The binder covers a largely helical surface of a GrpB family protein, where hydrophobic side chains lie among charged ones. Every structure and binding effect described here is computed, not measured.

Target sequence: MTREVRVVPYDNNWPNLFQQEVTRISNVLWREIVSVHHIGSTSIPGMSAKPIIDILLEVKDISEIDNYNNEMIALGYEPRGELGIPGRRYFSREELKDVRTHHVHTYQTDNIELERHLAFRDYMITHPDDVQVYSELKMVLARRFQWYIDGYISGKHLYMERMEKVAIEWYRSRDSYVNS

Starting minibinder, 71 residues: QSLLDLLRRWLASNPGGDEEEAQQIFDTVESIDNGTFDPSKFSDYVFYDDDDDDDDDSSSSSGKKVYRSIY

This is the structural model for those sequences.
């Protein structure tokens, strides 16, 4: 499947789109949800991004999430299972053919992946110089690899690996409850 | 301000402190900016996630190494 890589400036409506979708998902998964977070680039003011709302769900028991696949399908999601991250349940939603609009990343309480997502978001929110670097990198990659998503992803890989480490170390070394 | 100018300032601050890794990042981004970047260096990888992406199962992931998305 080949999709256009489209990177746009931050849109102040993205938080509203997140909240609308959280309401829909919570009506289905309320028994399991511990917390819900807007994550990824659309959660970071000033960040240029593909206009896809990434939603992080912390749940009580990840194995129970498979029982909700039909309800998630009824909301318009495709269940994708772990899709390469053990202990994740991943759902994707498209509004039009090949126009992805939402990703849902679901993990059990205490899964280390929860920290990875939150640390990156919170780090970038508080470090606008890094936001500028990543935004510009993504825009250059989207121009170069407009129809080659693997090229786009490959081109940002080394930067993302380092920034995840930096964000996690920063997150652990601060009292993060003060900033969250 | 150009991507390389942003990265020179970023390297000077050296977030994370690993100078070799920071130089590898700069060299990669320089190759993207000048059009010589070769994505096939990552042909053995399947990337998942995270931030604003991804997808996929672009092709069968059988036989490939999975990176970053595992942890």
């Amino acid at each position: 499947m080949t999709r256009e890589v489209r990177v746009v400036p931050y849109d102040n409506n993205w938080p509203n789109l997140f909240q609308q979708e959280v309401t829909r998902i919570s009506n289905v998964l309320w028994r399991e949800i511990v917390s819900v977070h807007h994550i990824g680039s659309t959660s970071i003011p000033g960040m240029s991004a593909k206009p896809i709302i990434d939603i992080l769900l912390e749940v009580k028991d990840i194995s129970e999430i498979d029982n909700y696949n039909n309800e998630m399908i009824a909301l318009g999601y495709e269940p994708r299972g772990e899709l390469g991250i053990p202990g994740r349940r991943y759902f994707s939603r498209e509004e039009l053919k090949d126009v992805r609009t939402h990703h849902v990343h679901t993990y059990q309480t205490d899964n280390i992946e929860l920290e990875r997502h939150l640390a990156f978001r919170d780090y970038m929110i508080t470090h606008p110089d890094d936001v500028q670097v990543y935004s510009e990198l993504k825009m250059v990659l989207a121009r170069r690899f407009q129809w080659y998503i693997d090229g786009y992803i490959s081109g940002k890989h080394l930067y993302m690996e380092r920034m995840e480490k930096v964000a996690i170390e920063w997150y652990r070394s601060r009292d993060s409850y003060v900033n969250s | 301000q150009s991507l390389l100018d942003l990265l020179r300032r970023w390297l000077a601050s050296n977030p994370g402190g690993d100078e070799e890794e920071a130089q590898q990042i700069f060299d990669t981004v320089e190759s993207i900016d000048n059009g010589t970047f070769d994505p096939s260096k990552f042909s053995d990888y399947v990337f998942y996630d995270d931030d604003d992406d991804d997808d996929d199962d672009s092709s069968s992931s059988s036989g490939k190494k999975v990176y970053r998305s595992i942890y």

The binder's two helices lie against target residues such as L137, Y159 and R162, while its first strand meets target I153 and H157. Each variant is built on the running best and compared with it.

## D49W + D51Q

Does D49W + D51Q tend to improve or spoil binding? The prediction is that it does neither. Binder loop residue D49 gives up salt bridges to target R88 and R116, and both new side chains only graze the target. New contacts from binder Y71 may compensate. We keep the starting design.

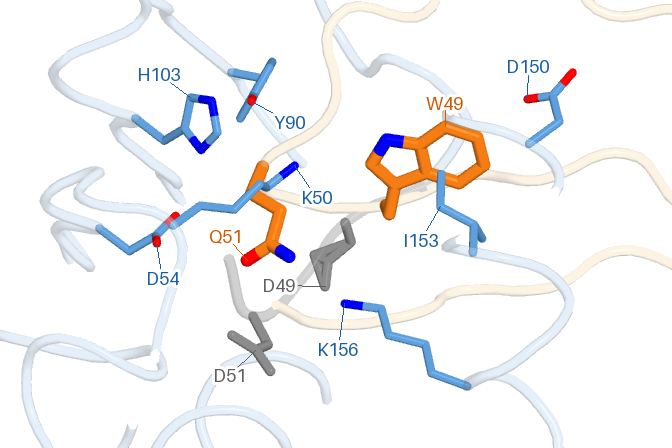
D49W + D51Q near target K50, Y90 and H103, with old side chains gray, new ones orange and target residues blue. Dashes in these pictures mark polar contacts in a single prediction; only those that persist from model to model count as bonds in the text.

## L7F + P39R

Would L7F + P39R be a step backward? Yes, predicted binding worsens greatly. Binder L7, in the first helix, only brushes target V133, while loop residue P39 nestles against target F145, Y148 and G151. A long, charged arginine may fit that aromatic patch poorly, but the variant cannot be placed reliably, and either mutation could be responsible.

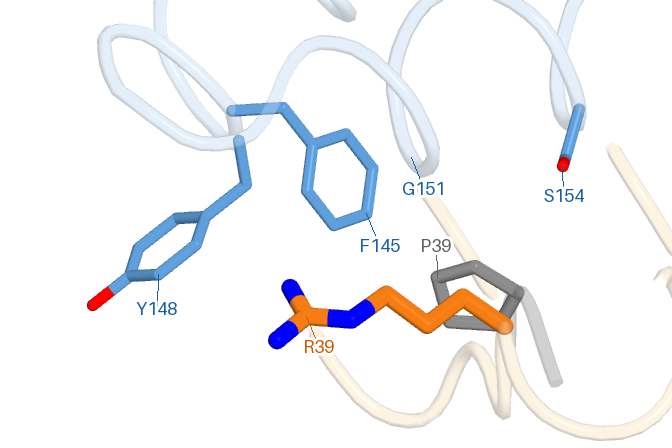
P39R beside target F145, Y148, G151 and S154.

## D57S + Y71P

Does D57S + Y71P make the binder stick better? No, modelled binding stays roughly where it was. Neither loop position holds a lasting contact with the target before or after, so there is probably little to lose in this pose.

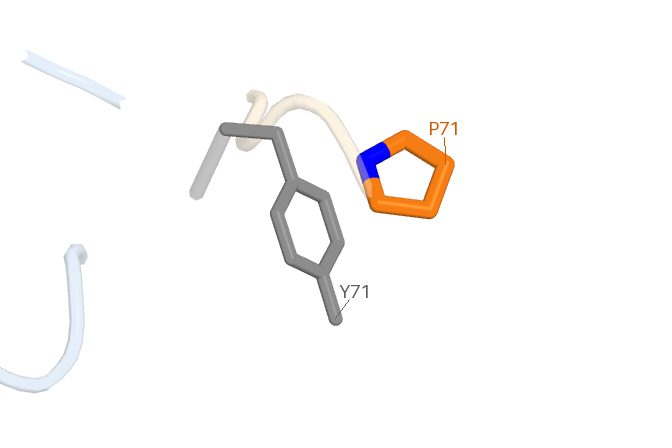
Y71P, with the old binder laid onto the new pose and no target residue close enough to draw.

## N14D + E21Q

Should we expect N14D + E21Q to help or harm? It harms predicted binding. At binder loop position 14, a hydrogen bond to target R162 becomes a salt bridge. In the second helix, however, neutral Q21 loses glutamate's salt bridges to target R162 and K165, and binder D18 loses its backbone hydrogen bond to that arginine. The new charge pair apparently cannot cover the losses.

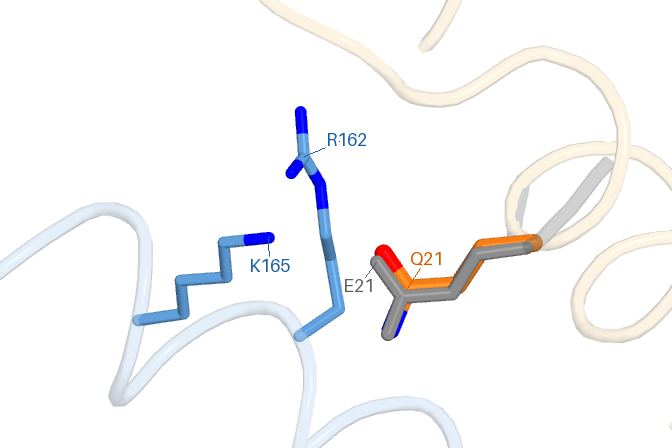
E21Q with target R162 and K165.

## S69D

Would S69D set this binder back? No, it is a predicted step forward, and becomes the running best. The loop serine had no stable partner, whereas aspartate rests against target I153 and forms a salt bridge with target K156. Binder D50 also pairs with target R88, and binder R68 escapes the like charge of target R116. Better charge matching is a likely explanation.

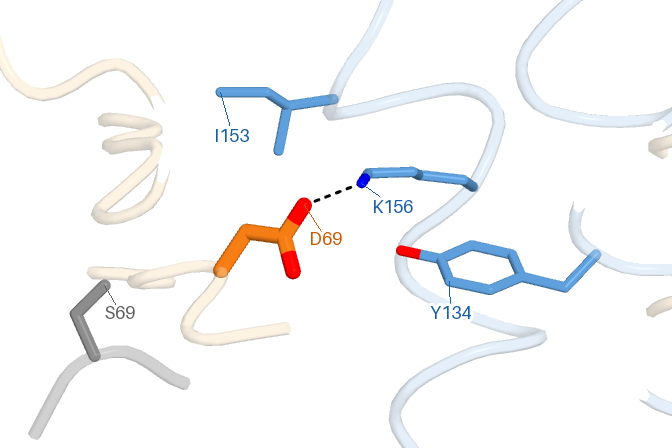
S69D near target Y134, I153 and K156, with the old binder laid onto the new pose.

## V29K + D49E

Does V29K + D49E tighten binding? No, computed binding is far worse. Binder V29, in the second helix, touches target L137, but lysine meets target Y159 instead. Binder D49, by now paired with target K50, keeps that bridge as glutamate while shifting from target I153 to I149. A charge among hydrophobic residues is a plausible cost, though neither mutation is tested alone.

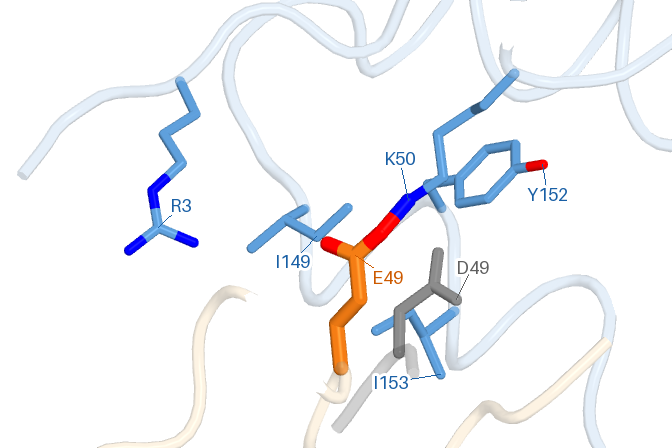
D49E among target R3, K50, I149 and I153.

## Y71P

Does Y71P alone improve or spoil binding? It is predicted to spoil it. In the running best, the binder's terminal Y71 now lies against target F120, M160 and E164, with hydrogen bonds to target S41 and E164. Proline keeps none of these and the pose shifts, suggesting that removing this tyrosine costs more once it is engaged.

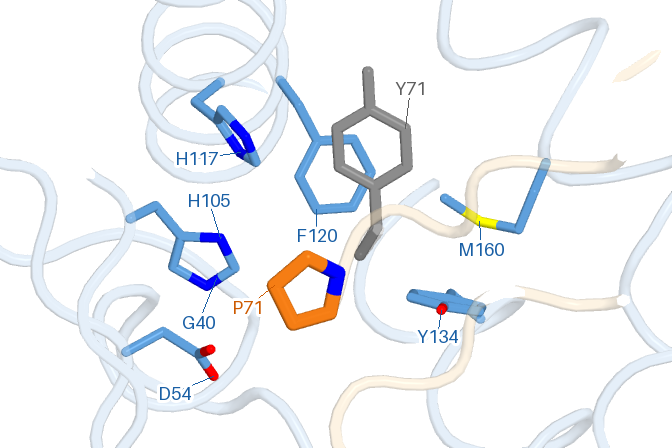
Y71P with target H117, F120 and M160.

## F47I

Is F47I a step backward? Yes, modelled binding weakens. In the binder's first strand, F47 spreads across target I153, S154 and H157, while isoleucine finds no lasting contact. Nearby polar contacts also rearrange. Hydrophobicity alone seems insufficient here, and the ring's reach and flat face probably matter.

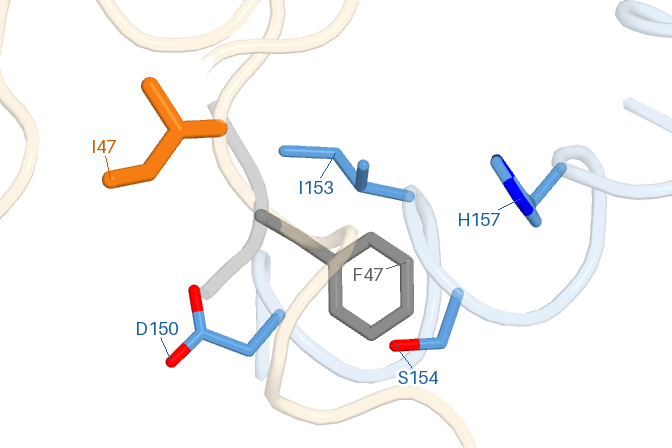
F47I beside target D150, I153, S154 and H157.

## N14D

Does N14D by itself give a better hold? No, it makes predicted binding worse. Binder N14 hydrogen-bonds to target R162, but aspartate hardly reaches that arginine, and binder V29 loses touch with target L137. An opposite charge nearby does not guarantee a useful salt bridge.

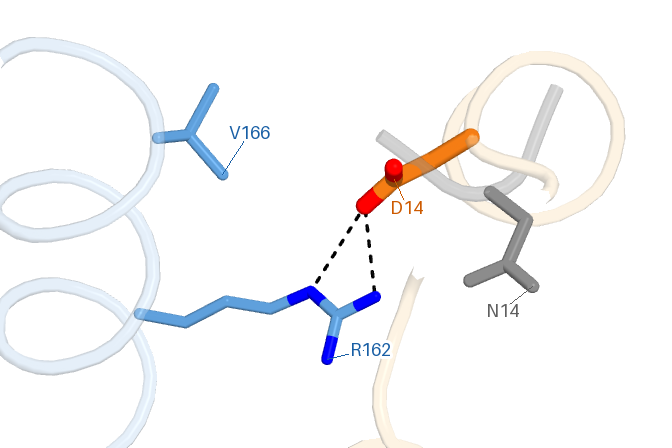
N14D near target R162 and V166.

## D54L + Y67W

Which way does D54L + Y67W move binding? The prediction is that it weakens. Binder loop position 54 has no stable target partner either way. In the second strand, Y67 contacts target I153, H157 and E161, and tryptophan keeps only H157 while adding target M160. The larger ring may fit less well, although the loop mutation could contribute.

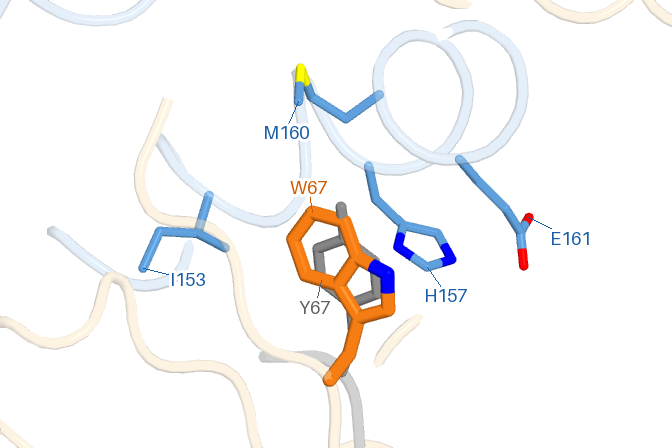
Y67W against target I153, H157, M160 and E161.

## L3H

Would L3H cost the binder ground? Yes, expected binding falls sharply. In the first helix, L3 lies against target E136, L137 and V140, and histidine retains only V140. Binder D49 also loses contact with target I153. A polar ring may suit this partly hydrophobic spot less well than leucine.

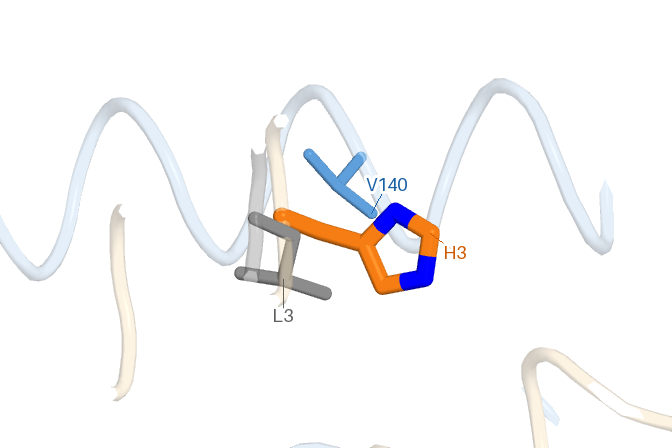
L3H beside target V140, with the old binder laid onto the new pose.

## G16D + Y67P

Does G16D + Y67P make the binder stick better? No, it is predicted to bind far worse. Binder loop residue G16 loses its faint contact with target R162 and V166, position 67 lets go of target I153, H157 and E161, and the pose shifts. Proline may disrupt the strand, while replacing glycine may strain the loop.

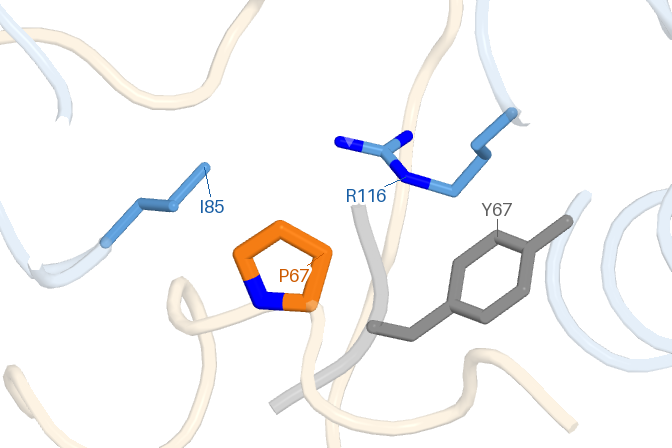
Y67P with target I85 and R116, the old binder laid onto the new pose.

## L6K + Y71P

Does L6K + Y71P tend to improve or spoil binding? It improves predicted binding, and both mutations join S69D in the running best. In the first helix, K6 keeps leucine's contact with target V133, drops target Q132 and forms a salt bridge with target E136. Binder P71 gives up tyrosine's contacts but settles against target D54 and H117. Since Y71P alone hurts on the same background, lysine appears to make the difference, at least alongside proline.

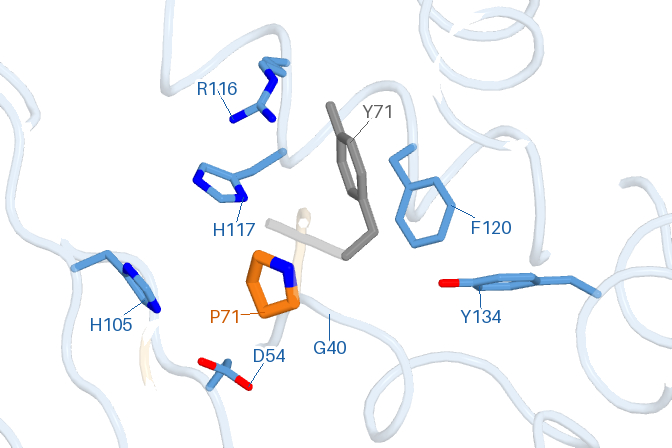
Y71P among target D54, R116, H117 and F120.

## D54Q

Would D54Q be a step backward for the binder? Yes, a large one in the prediction. Neither side chain holds on to the target, so direct contacts do not explain it. Neighboring binder D53 does lose its salt bridge to target R80, hinting that position 54 helps arrange the acidic loop.

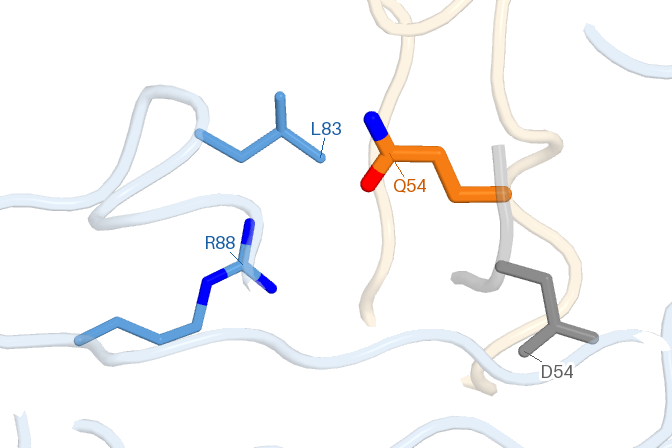
D54Q near target L83 and R88, with the old binder laid onto the new pose.

## E21N + F37Y

Can E21N + F37Y strengthen the hold? No, computed binding is much worse. Binder E21 forms salt bridges with target R162 and K165, and loop residue F37 fits against target F145, S154 and G155. Losing the charge or crowding in a hydroxyl could each hurt, but the variant's placement is too uncertain to tell.

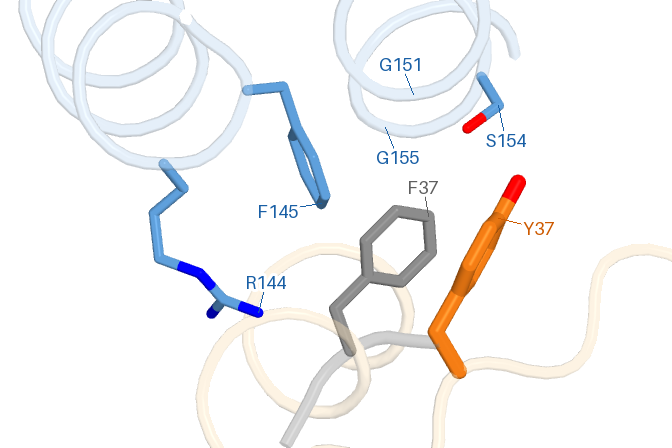
F37Y by target R144, F145, S154 and G155, with the variant laid onto the earlier design's pose.

## A22S + I32V

Does A22S + I32V help or harm? It helps modelled binding, and both second-helix mutations enter the running best. Where alanine had no partner, S22 hydrogen-bonds to target R162. The smaller V32 keeps isoleucine's contacts with target L137, V140, L141 and G155. Binder W10 gains a hydrogen bond to target Y123, although the salt bridges to target E136 and K165 disappear. Neither mutation can take sole credit.

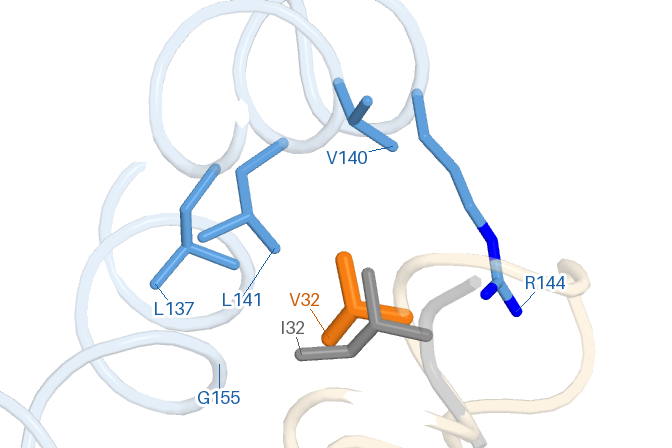
I32V against target L137, V140, L141 and G155.

## N14D + S22D

Would N14D + S22D set the binder back? Yes, predicted binding drops steeply. Binder D22 turns a hydrogen bond with target R162 into a salt bridge, but position 14 loses target R162 and V166, and binder P15 loses its backbone hydrogen bond to the arginine. Extra acids near binder E21 may repel one another and displace the loop.

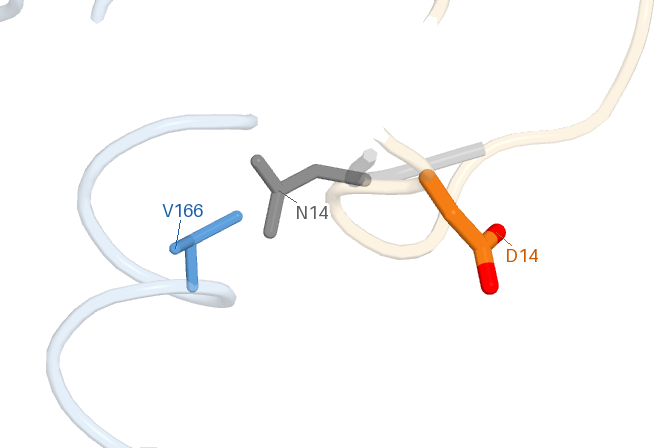
N14D with target V166.

## What this target wants

The best design carries L6K + A22S + I32V + S69D + Y71P. It is predicted to bind far better than the start, with a confidently modelled interface.

Final sequence: QSLLDKLRRWLASNPGGDEEESQQIFDTVESVDNGTFDPSKFSDYVFYDDDDDDDDDSSSSSGKKVYRDIP

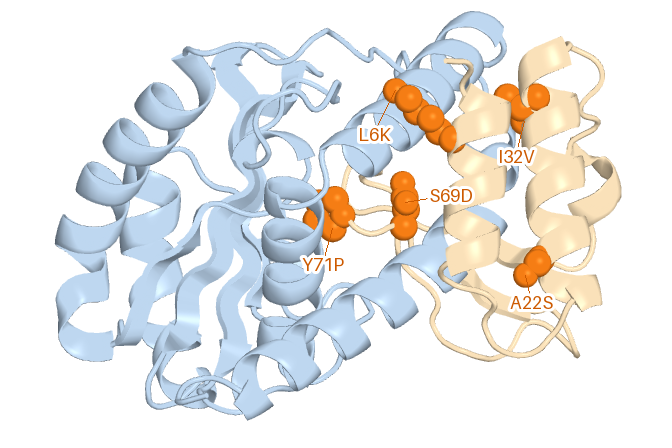
The final complex, with the target pale blue, the binder pale orange and side chains that differ from the start as orange spheres.

Along the target's helices, the predictions favor keeping binder L3 and V29 aliphatic, a branched hydrophobic residue at 32, and the rings of F47 and Y67. Binder F37 and P39 cover the patch around target F145, though each is changed only in a pair. Binder W10 and I25 make broad contacts but are never varied.

Around the target's basic residues, the predictions favor well-placed acids: binder D69 at target K156, binder D49, D50, D51 and D53 toward target K50, R80 and R88, and binder D54 left in place. Target R162 appears best served by a mixture of acidic E21 and neutral N14 and S22 on the binder. Binder P71 is favored only alongside K6.

The predictions argue against aspartate at 14 and histidine at 3 and, less directly, against positive charge at 29 or 39 and proline in the second strand.